Shaping a nanobody against an ArsR family regulator

The surface this nanobody covers is a patch of beta strands, bordered by loops and a stretch of helix. It belongs to a DNA-binding transcriptional regulator of the ArsR family from Actinomycetes, and it offers exposed backbone, several glutamates and a few hydrophobic side chains. All structures and outcomes here are computed rather than measured, with each effect on binding judged from a predicted complex.

Target sequence: MTEIAAVLHALGDPVRLEMVGRLADRGEPQPCGALYDDIAKSTASYHFRLLREAGLIEQYAEGGRTLNLLARAEADRRAPGVLESVLAARSARAARTDGGQ

Starting nanobody: DVQLVESGGGLVQPGGSLRLSCAASGFTFNDYNMGWFRQAPGKEREFIGAILRNTDRVFYAISEKGRFTISRDNSKNTLYLQMNSLRPEDTAVYYCAKTDYKDSLHKSSFLYWGQGTLVTVSS

Backbone model:
Amino acid sequence: MTEIAAVLHALGDPVRLEMVGRLADRGEPQPCGALYDDIAKSTASYHFRLLREAGLIEQYAEGGRTLNLLARAEADRRAPGVLESVLAARSARAARTDGGQ
Amino acid sequence: DVQLVESGGGLVQPGGSLRLSCAASGFTFNDYNMGWFRQAPGKEREFIGAILRNTDRVFYAISEKGRFTISRDNSKNTLYLQMNSLRPEDTAVYYCAKTDYKDSLHKSSFLYWGQGTLVTVSS
């Protein structure tokens, strides 16, 4: 799978899109539990692995916990413009009055 | 012009401690993420950890085992690496680095580097 296809595949899931979107919205490293709701920890771990392998996030240690950071430069290197376009589309959708889809 | 100058390297016995310093100039010190890397002979440069801009929060490589502590003193424009319980495999050139991206801690965003300081851990 090409790097562009891997980035698109990783972003093409509602859970992973929301994880990435929360990182972008908050602008700072986030613990894993802050990035998902109402799924099993094992399911969340699978999603984090796909995001990490696609180069969309990096993980680091702080005080015994794992923090996630959006890897904008690496994502842009692998798939130029894709992450920014997806984030822009997500923001535009969230700004509509029916953002509860 | 960005300048990063590491100091404090030298020869230390196994089990010893050493504190490295990185004197920084040419930019607003607290505005950028800064970090420490090392390169052992014959190996690629390895991330140790970084301190997040405008905070005292430090993030370490997942592989880091808690023997190293990163800190900074904004009044002296200096970044520190405290190394404890040193082992021969910690022998490397240690580098201070600075990002150019205020919102990134990604390792590929470290674009400015010091000359390095050699740490040798041996009897």
């Amino acid at each position: 799978m090409t790097e562009i296809a891997a980035v698109l595949h990783a972003l093409g899931d509602p859970v992973r899109l929301e994880m990435v979107g929360r990182l972008a919205d908050r602008g700072e490293p986030q613990p894993c539990g802050a990035l998902y709701d109402d799924i099993a920890k094992s399911t969340a771990s699978y999603h984090f692995r796909l995001l990490r392998e696609a180069g969309l996030i990096e993980q680091y240690a702080e005080g015994g916990r794992t923090l996630n950071l959006l890897a904008r430069a690496e994502a842009d290197r692998r798939a130029p413009g894709v992450l920014e376009s997806v984030l822009a589309a997500r923001s535009a959708r969230a700004a509509r009055t029916d953002g509860g889809q | 012009d960005v300048q990063l100058v590491e100091s404090g390297g030298g020869l230390v016995q196994p089990g010893g401690s050493l504190r490295l310093s990185c004197a920084a100039s040419g930019f607003t010190f607290n505005d950028y993420n800064m970090g420490w890397f090392r390169q052992a002979p014959g190996k690629e440069r390895e991330f140790i950890g970084a301190i997040l801009r405008n905070t005292d929060r430090v993030f370490y490589a997942i592989s880091e085992k808690g023997r190293f502590t990163i800190s900074r003193d904004n009044s002296k424009n200096t970044l520190y690496l405290q190394m404890n319980s040193l082992r021969p495999e910690d022998t490397a050139v240690y580098y201070c680095a600075k990002t150019d991206y205020k919102d990134s801690l990604h390792k590929s965003s470290f674009l400015y580097w010091g000359q390095g300081t050699l740490v040798t851990v041996s009897s």

Residues are numbered sequentially along each chain. At the start, the binder's framework residue Y60 makes a backbone-to-backbone hydrogen bond with target A61. The target has its own Y60, surrounded by binder F47, F59, I62 and L105. In CDR2, R57 forms a salt bridge with target E62, and in CDR3, H106 hydrogen bonds to target E58. Every mutation is in the binder, and each variant is built on and compared with the best so far, the working design.

The first variant combines K102Y and L111K, and predicted affinity is essentially unchanged. Neither CDR3 position holds a steady contact with the target, before or after. Nearby, binder residues 104 to 106 gain hydrogen bonds to target E58 while H106 leaves target E74, with no net benefit. The starting sequence remains the working design.

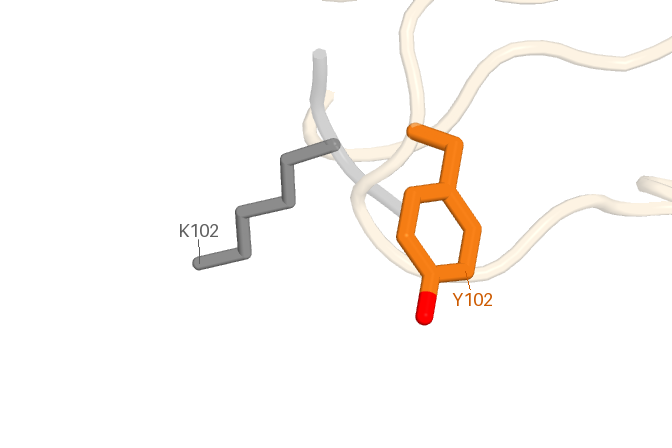
K102Y, with the old side chain in gray and the new in orange; target residues, blue in these close-ups, are too distant to appear here. Here and below, any dashes link polar atoms that lie close in one sampled model; the text counts only contacts that most of the models share.

With D56G and L111K, predicted affinity decreases sharply. The binder can no longer be placed reliably, although neither original residue had a steady contact to lose. Since L111K was tolerated in the previous pair, suspicion falls on D56G, which may loosen CDR2, but the contacts do not explain the result.

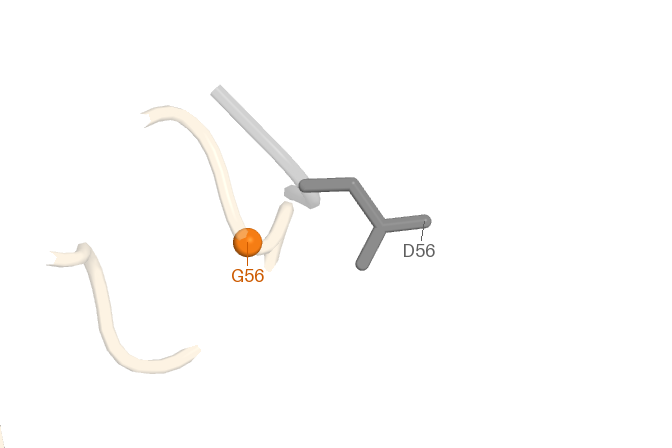
D56G, with no target residue near enough to draw.

F29L, in CDR1, comes out ahead in the prediction. Neither the phenylalanine nor the smaller leucine engages the target, so the effect is presumably indirect. In CDR3, S104 and the backbone of L105 gain hydrogen bonds to target E58, while H106 moves off target E74. Similar shifts brought no gain in the first variant, so they are at most a partial explanation. F29L enters the working design.

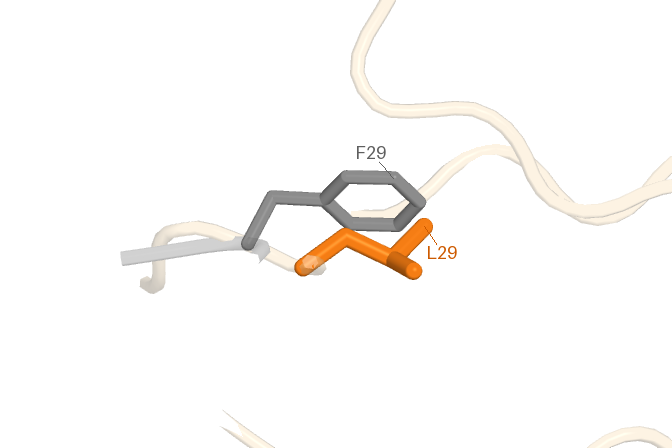
F29L, which has no target residue within drawing distance.

S104L is computed to be strongly unfavorable. The serine in CDR3 hydrogen bonds to target E58, whereas leucine has no hydroxyl and finds no steady partner. Its neighbor L105 also loses both its backbone bond to E58 and its contact with target Y60, though H106 picks up target A71. A small polar residue here seems to help seat the adjoining loop.

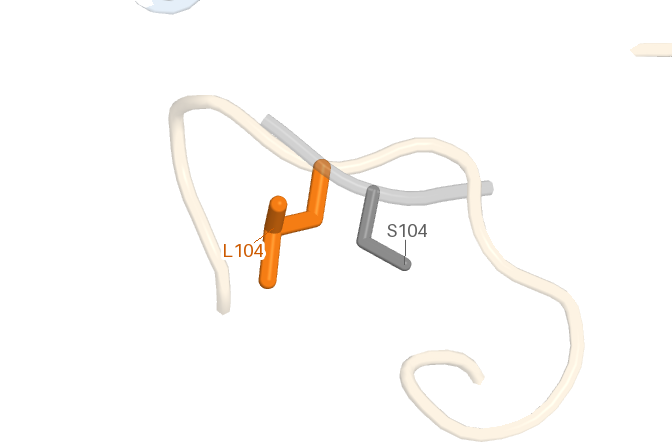
S104L, with no target residue close enough to show.

With R57Y, V58L and D103Q, the modelled interface deteriorates badly, leaving no dependable binding pose. Tyrosine cannot reproduce the salt bridge from binder R57 to target E62, even if it removes a positive charge near target R65. Binder V58 only grazes target A61 and E62, as D103 does target L69 and L70. The lost bridge is a plausible cause, but the three effects cannot be separated.

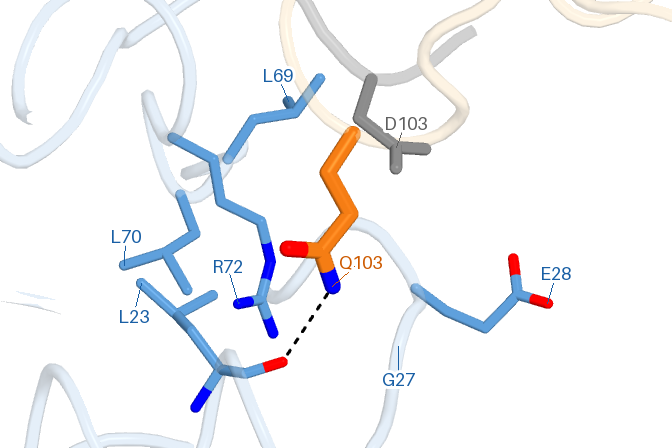
D103Q beside target L23, G27, E28, L69, L70 and R72.

L105P with S108G comes out behind in the prediction. Binder L105 rests on target Y60 and bonds to E58 through its backbone. Proline, which has no backbone NH to donate, lies against target L69 instead. Position 108 stays marginal, trading a light touch on target E74 for E58 and A73. New contacts form with target G27, L70 and A71, but binder S104 releases E58 and F59 loses target E62 and L67, suggesting a poorer seating overall.

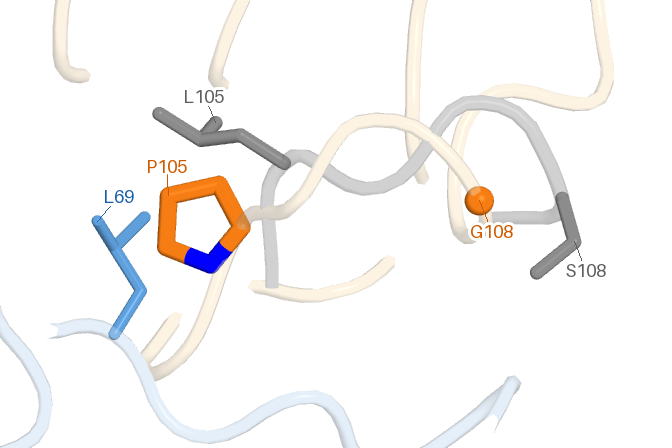
L105P and S108G, shown with target L69.

The combination of F59E, D103A and L105W is computed to be highly unfavorable, and the binder's placement becomes uncertain. In the working design, F59 in CDR2 spreads across target P29, Y60, E62, L67 and L69. Glutamate would put a negative charge on this largely hydrophobic patch, next to the acidic E62. Tryptophan at 105 may crowd target Y60, and alanine removes the carboxylate at 103, so any of the three could contribute.

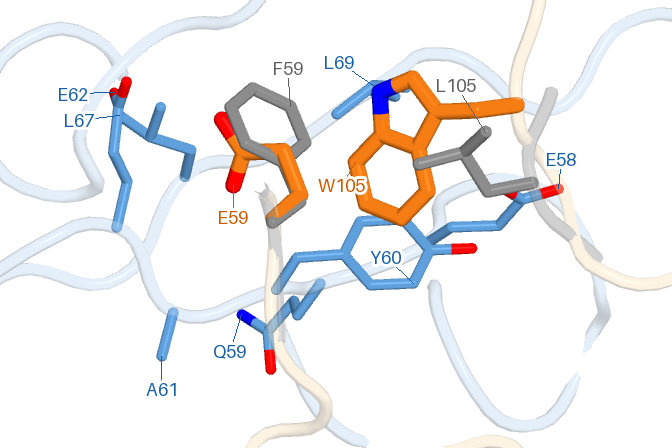
F59E and L105W laid onto the earlier pose, among target E58, Q59, Y60, A61, E62, L67 and L69.

For Y101V, H106L and S108K together, predicted affinity decreases steeply. Valine gives up the tyrosine's contact with target A73. Leucine at 106 touches target E58 and A71 but lacks the histidine's backbone bonds to target E58 and Y60, and binder S104 and L105 lose their bonds to E58 too. The new lysine sits near target R77, so charge repulsion may compound the loss of CDR3 hydrogen bonds.

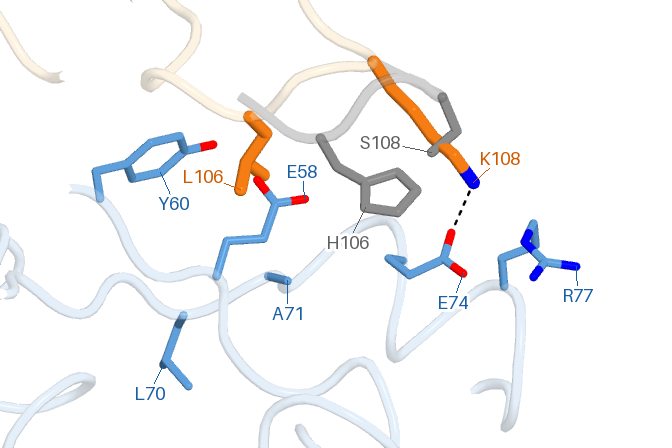
H106L and S108K near target E58, Y60, L70, A71, E74 and R77.

Next come F59G, Y101I and H106K, and the modelled interface improves. Glycine surrenders the phenylalanine's broad contacts and only brushes target Y60 and A61, while isoleucine scarcely reaches target A73. Lysine lies against target E58 and keeps the backbone bond to target Y60, despite the nearby positive charge of target R78. Elsewhere, binder R57 gains a salt bridge to target E28 and a hydrogen bond to the backbone of P29, and binder D103 settles against target A71. Removing the ring may let CDR2 sit closer, though this variant cannot assign credit. All three mutations join the working design.

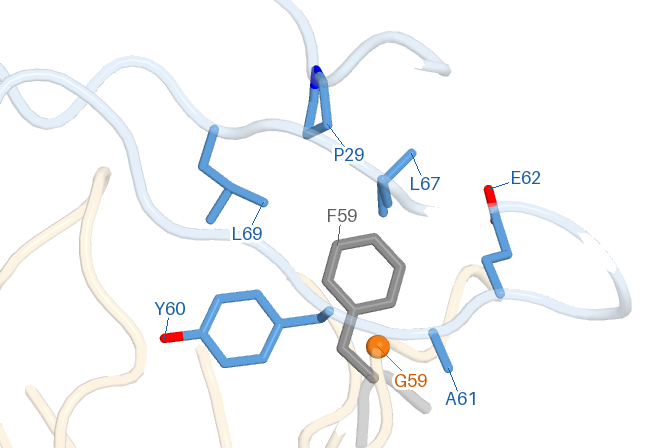
F59G facing target P29, Y60, A61, E62, L67 and L69.

L52D, R57K and V58I, all in CDR2, come out far behind in the prediction, with no trustworthy pose. Binder R57 now spans target E28, E62 and the P29 backbone. Lysine keeps the charge but lacks the broad guanidinium group that can serve several partners at once. Aspartate at 52 also brings a charge to where leucine skimmed the nonpolar target P29 and L67. Either could matter, and the milder change at the lightly engaged V58 cannot be excluded.

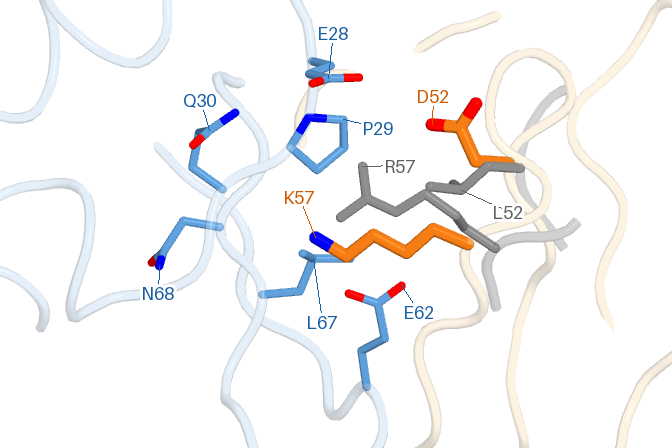
R57K and L52D laid onto the earlier pose, with target E28, P29, Q30, E62, L67 and N68.

K106H restores the original histidine, and predicted affinity decreases. Histidine makes backbone bonds to target E58 and Y60 and avoids the like charge near target R78, but it loses the lysine's packing against E58. A long, positive side chain appears to suit this acidic spot, and lysine is the better of the two in the current design.

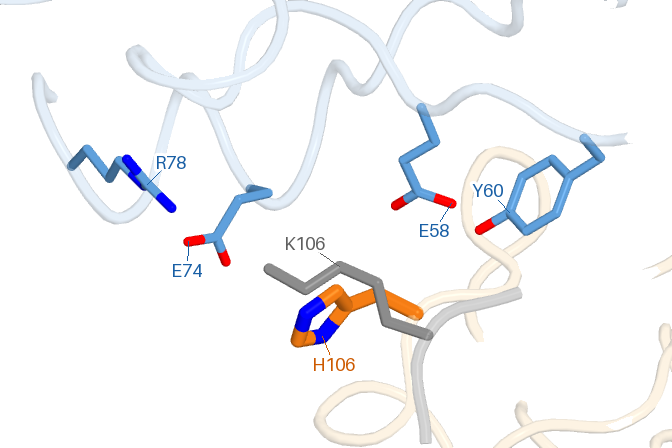
K106H among target E58, Y60, E74 and R78.

Pairing V58R with K106Y makes the modelled interface deteriorate severely, until no clear docking remains. Tyrosine replaces the flexible, positive lysine beside target E58 with a bulky neutral ring. Arginine adds length and charge where valine only just met target A61 and E62. Crowding at either site is possible.

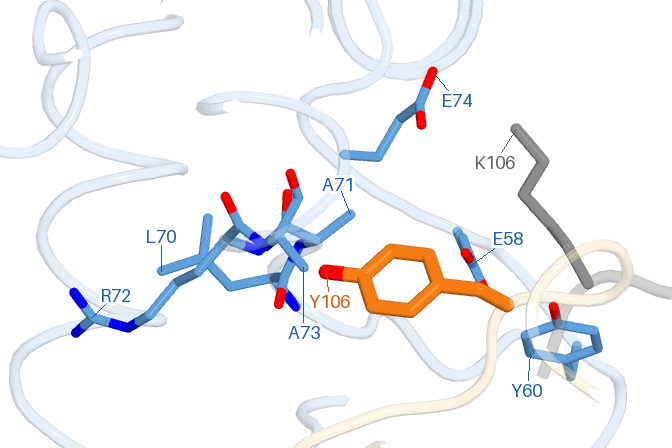
K106Y laid onto the earlier pose, near target E58, Y60 and L70 through E74.

D103K alone is computed to be very unfavorable, and the complex can no longer be predicted with confidence. Once peripheral, this CDR3 aspartate now nestles against target A71 and R72 and hydrogen bonds to the backbone of R72 and A73, where a helix begins. A carboxylate suits the free NH groups at the start of a helix. Lysine cannot accept those bonds and carries the opposite charge.

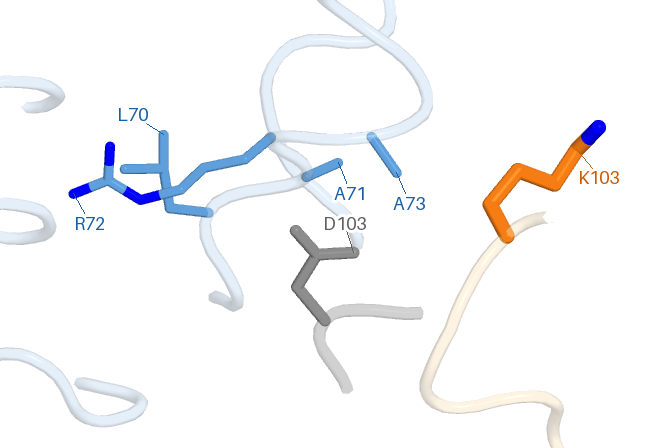
D103K laid onto the earlier pose, beside target L70, A71, R72 and A73.

With D103G, predicted affinity also decreases drastically, again without a reliable pose. Glycine adds neither bulk nor positive charge, which suggests that losing the aspartate's bonds is damaging in itself. Extra loop flexibility may play a part as well.

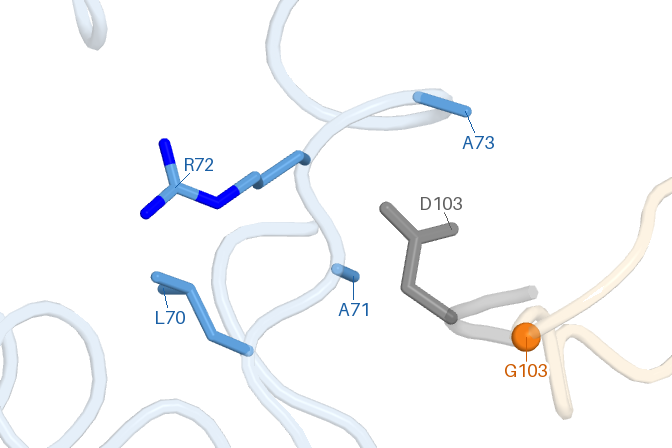
D103G laid onto the earlier pose, with target L70 through A73.

For L105I with L111E, predicted affinity increases. Isoleucine keeps what leucine has at this stage, a backbone bond to target E58 and contacts with target Y60 and L69. Position 111 still has no lasting partner. The beta-branched isoleucine might steady CDR3, or the glutamate might act indirectly, but the contacts do not say which. Both mutations pass into the working design.

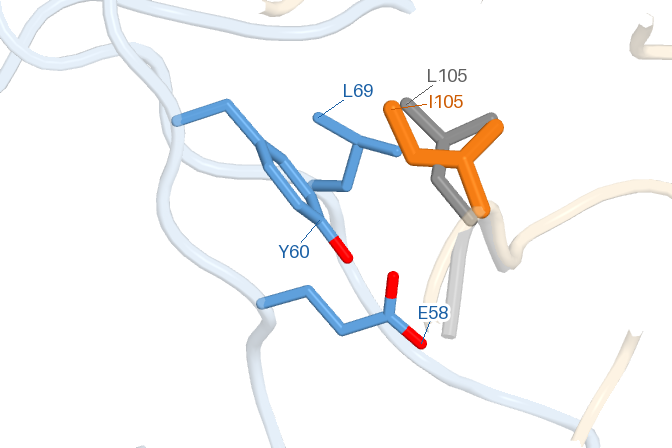
L105I against target E58, Y60 and L69.

D103E with K106H falls far behind in the prediction and yields no convincing pose. Glutamate preserves the charge at 103, but its extra carbon may misplace the carboxylate relative to the backbone of target R72 and A73. Binder K106 has by now added a salt bridge to target E74, which a mostly neutral histidine would struggle to keep. K106H alone was less damaging earlier, hinting that length at 103 matters too.

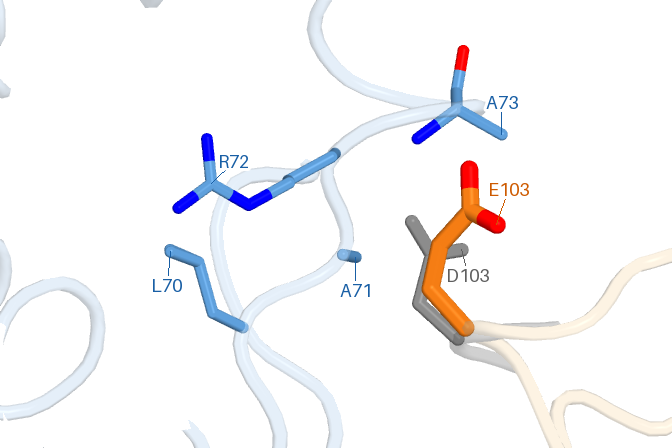
D103E laid onto the earlier pose, next to target L70, A71, R72 and A73.

G59F, I105L and K106H return three positions to their starting residues, and the modelled interface deteriorates greatly. Phenylalanine recovers its broad patch, and binder I62 gains target Q59 and T66. However, binder R57 loses target E28 and P29, L105 lacks the contact with target L69, and H106 only skims target E58 and Y60. This fits the idea that the ring at 59 keeps R57 from its better position, although that mutation is never tested alone.

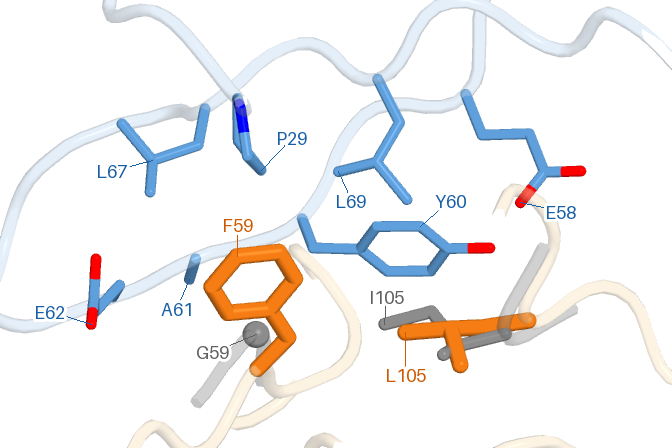
G59F and I105L with target P29, E58, Y60, A61, E62, L67 and L69.

The best design overall carries F29L, F59G, Y101I, L105I, H106K and L111E. It comes out far ahead of the starting nanobody in the prediction, with a confidently modelled interface.

Final nanobody: DVQLVESGGGLVQPGGSLRLSCAASGFTLNDYNMGWFRQAPGKEREFIGAILRNTDRVGYAISEKGRFTISRDNSKNTLYLQMNSLRPEDTAVYYCAKTDIKDSIKKSSFEYWGQGTLVTVSS

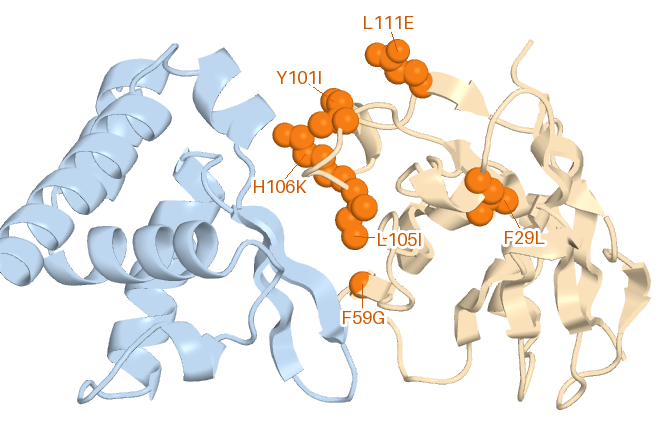
The whole final complex, with the target in pale blue, the binder in pale orange and the side chains that differ from the start as orange spheres.

Against this target, the predictions favor polar anchors around a modest hydrophobic center. In CDR2 they favor arginine at 57, reaching target E28, E62 and the P29 backbone, with leucine at 52 against P29 and, in this combination, glycine at 59. In the framework, F47 and I62 flank target Y60, while the backbone of binder Y60 pairs with target A61. In CDR3 they favor aspartate at 103 for the start of the target helix, serine at 104 for target E58, an aliphatic residue with a free backbone NH at 105, and lysine at 106 between target E58 and E74.

The clearest things to avoid are removing or reversing the charge at 103, replacing the serine at 104 with a hydrophobic residue, and giving up the lysine at 106. Replacing R57, placing acids at 52 or 59, and putting proline or tryptophan at 105 also fare poorly in the predictions, though each was seen only alongside other mutations.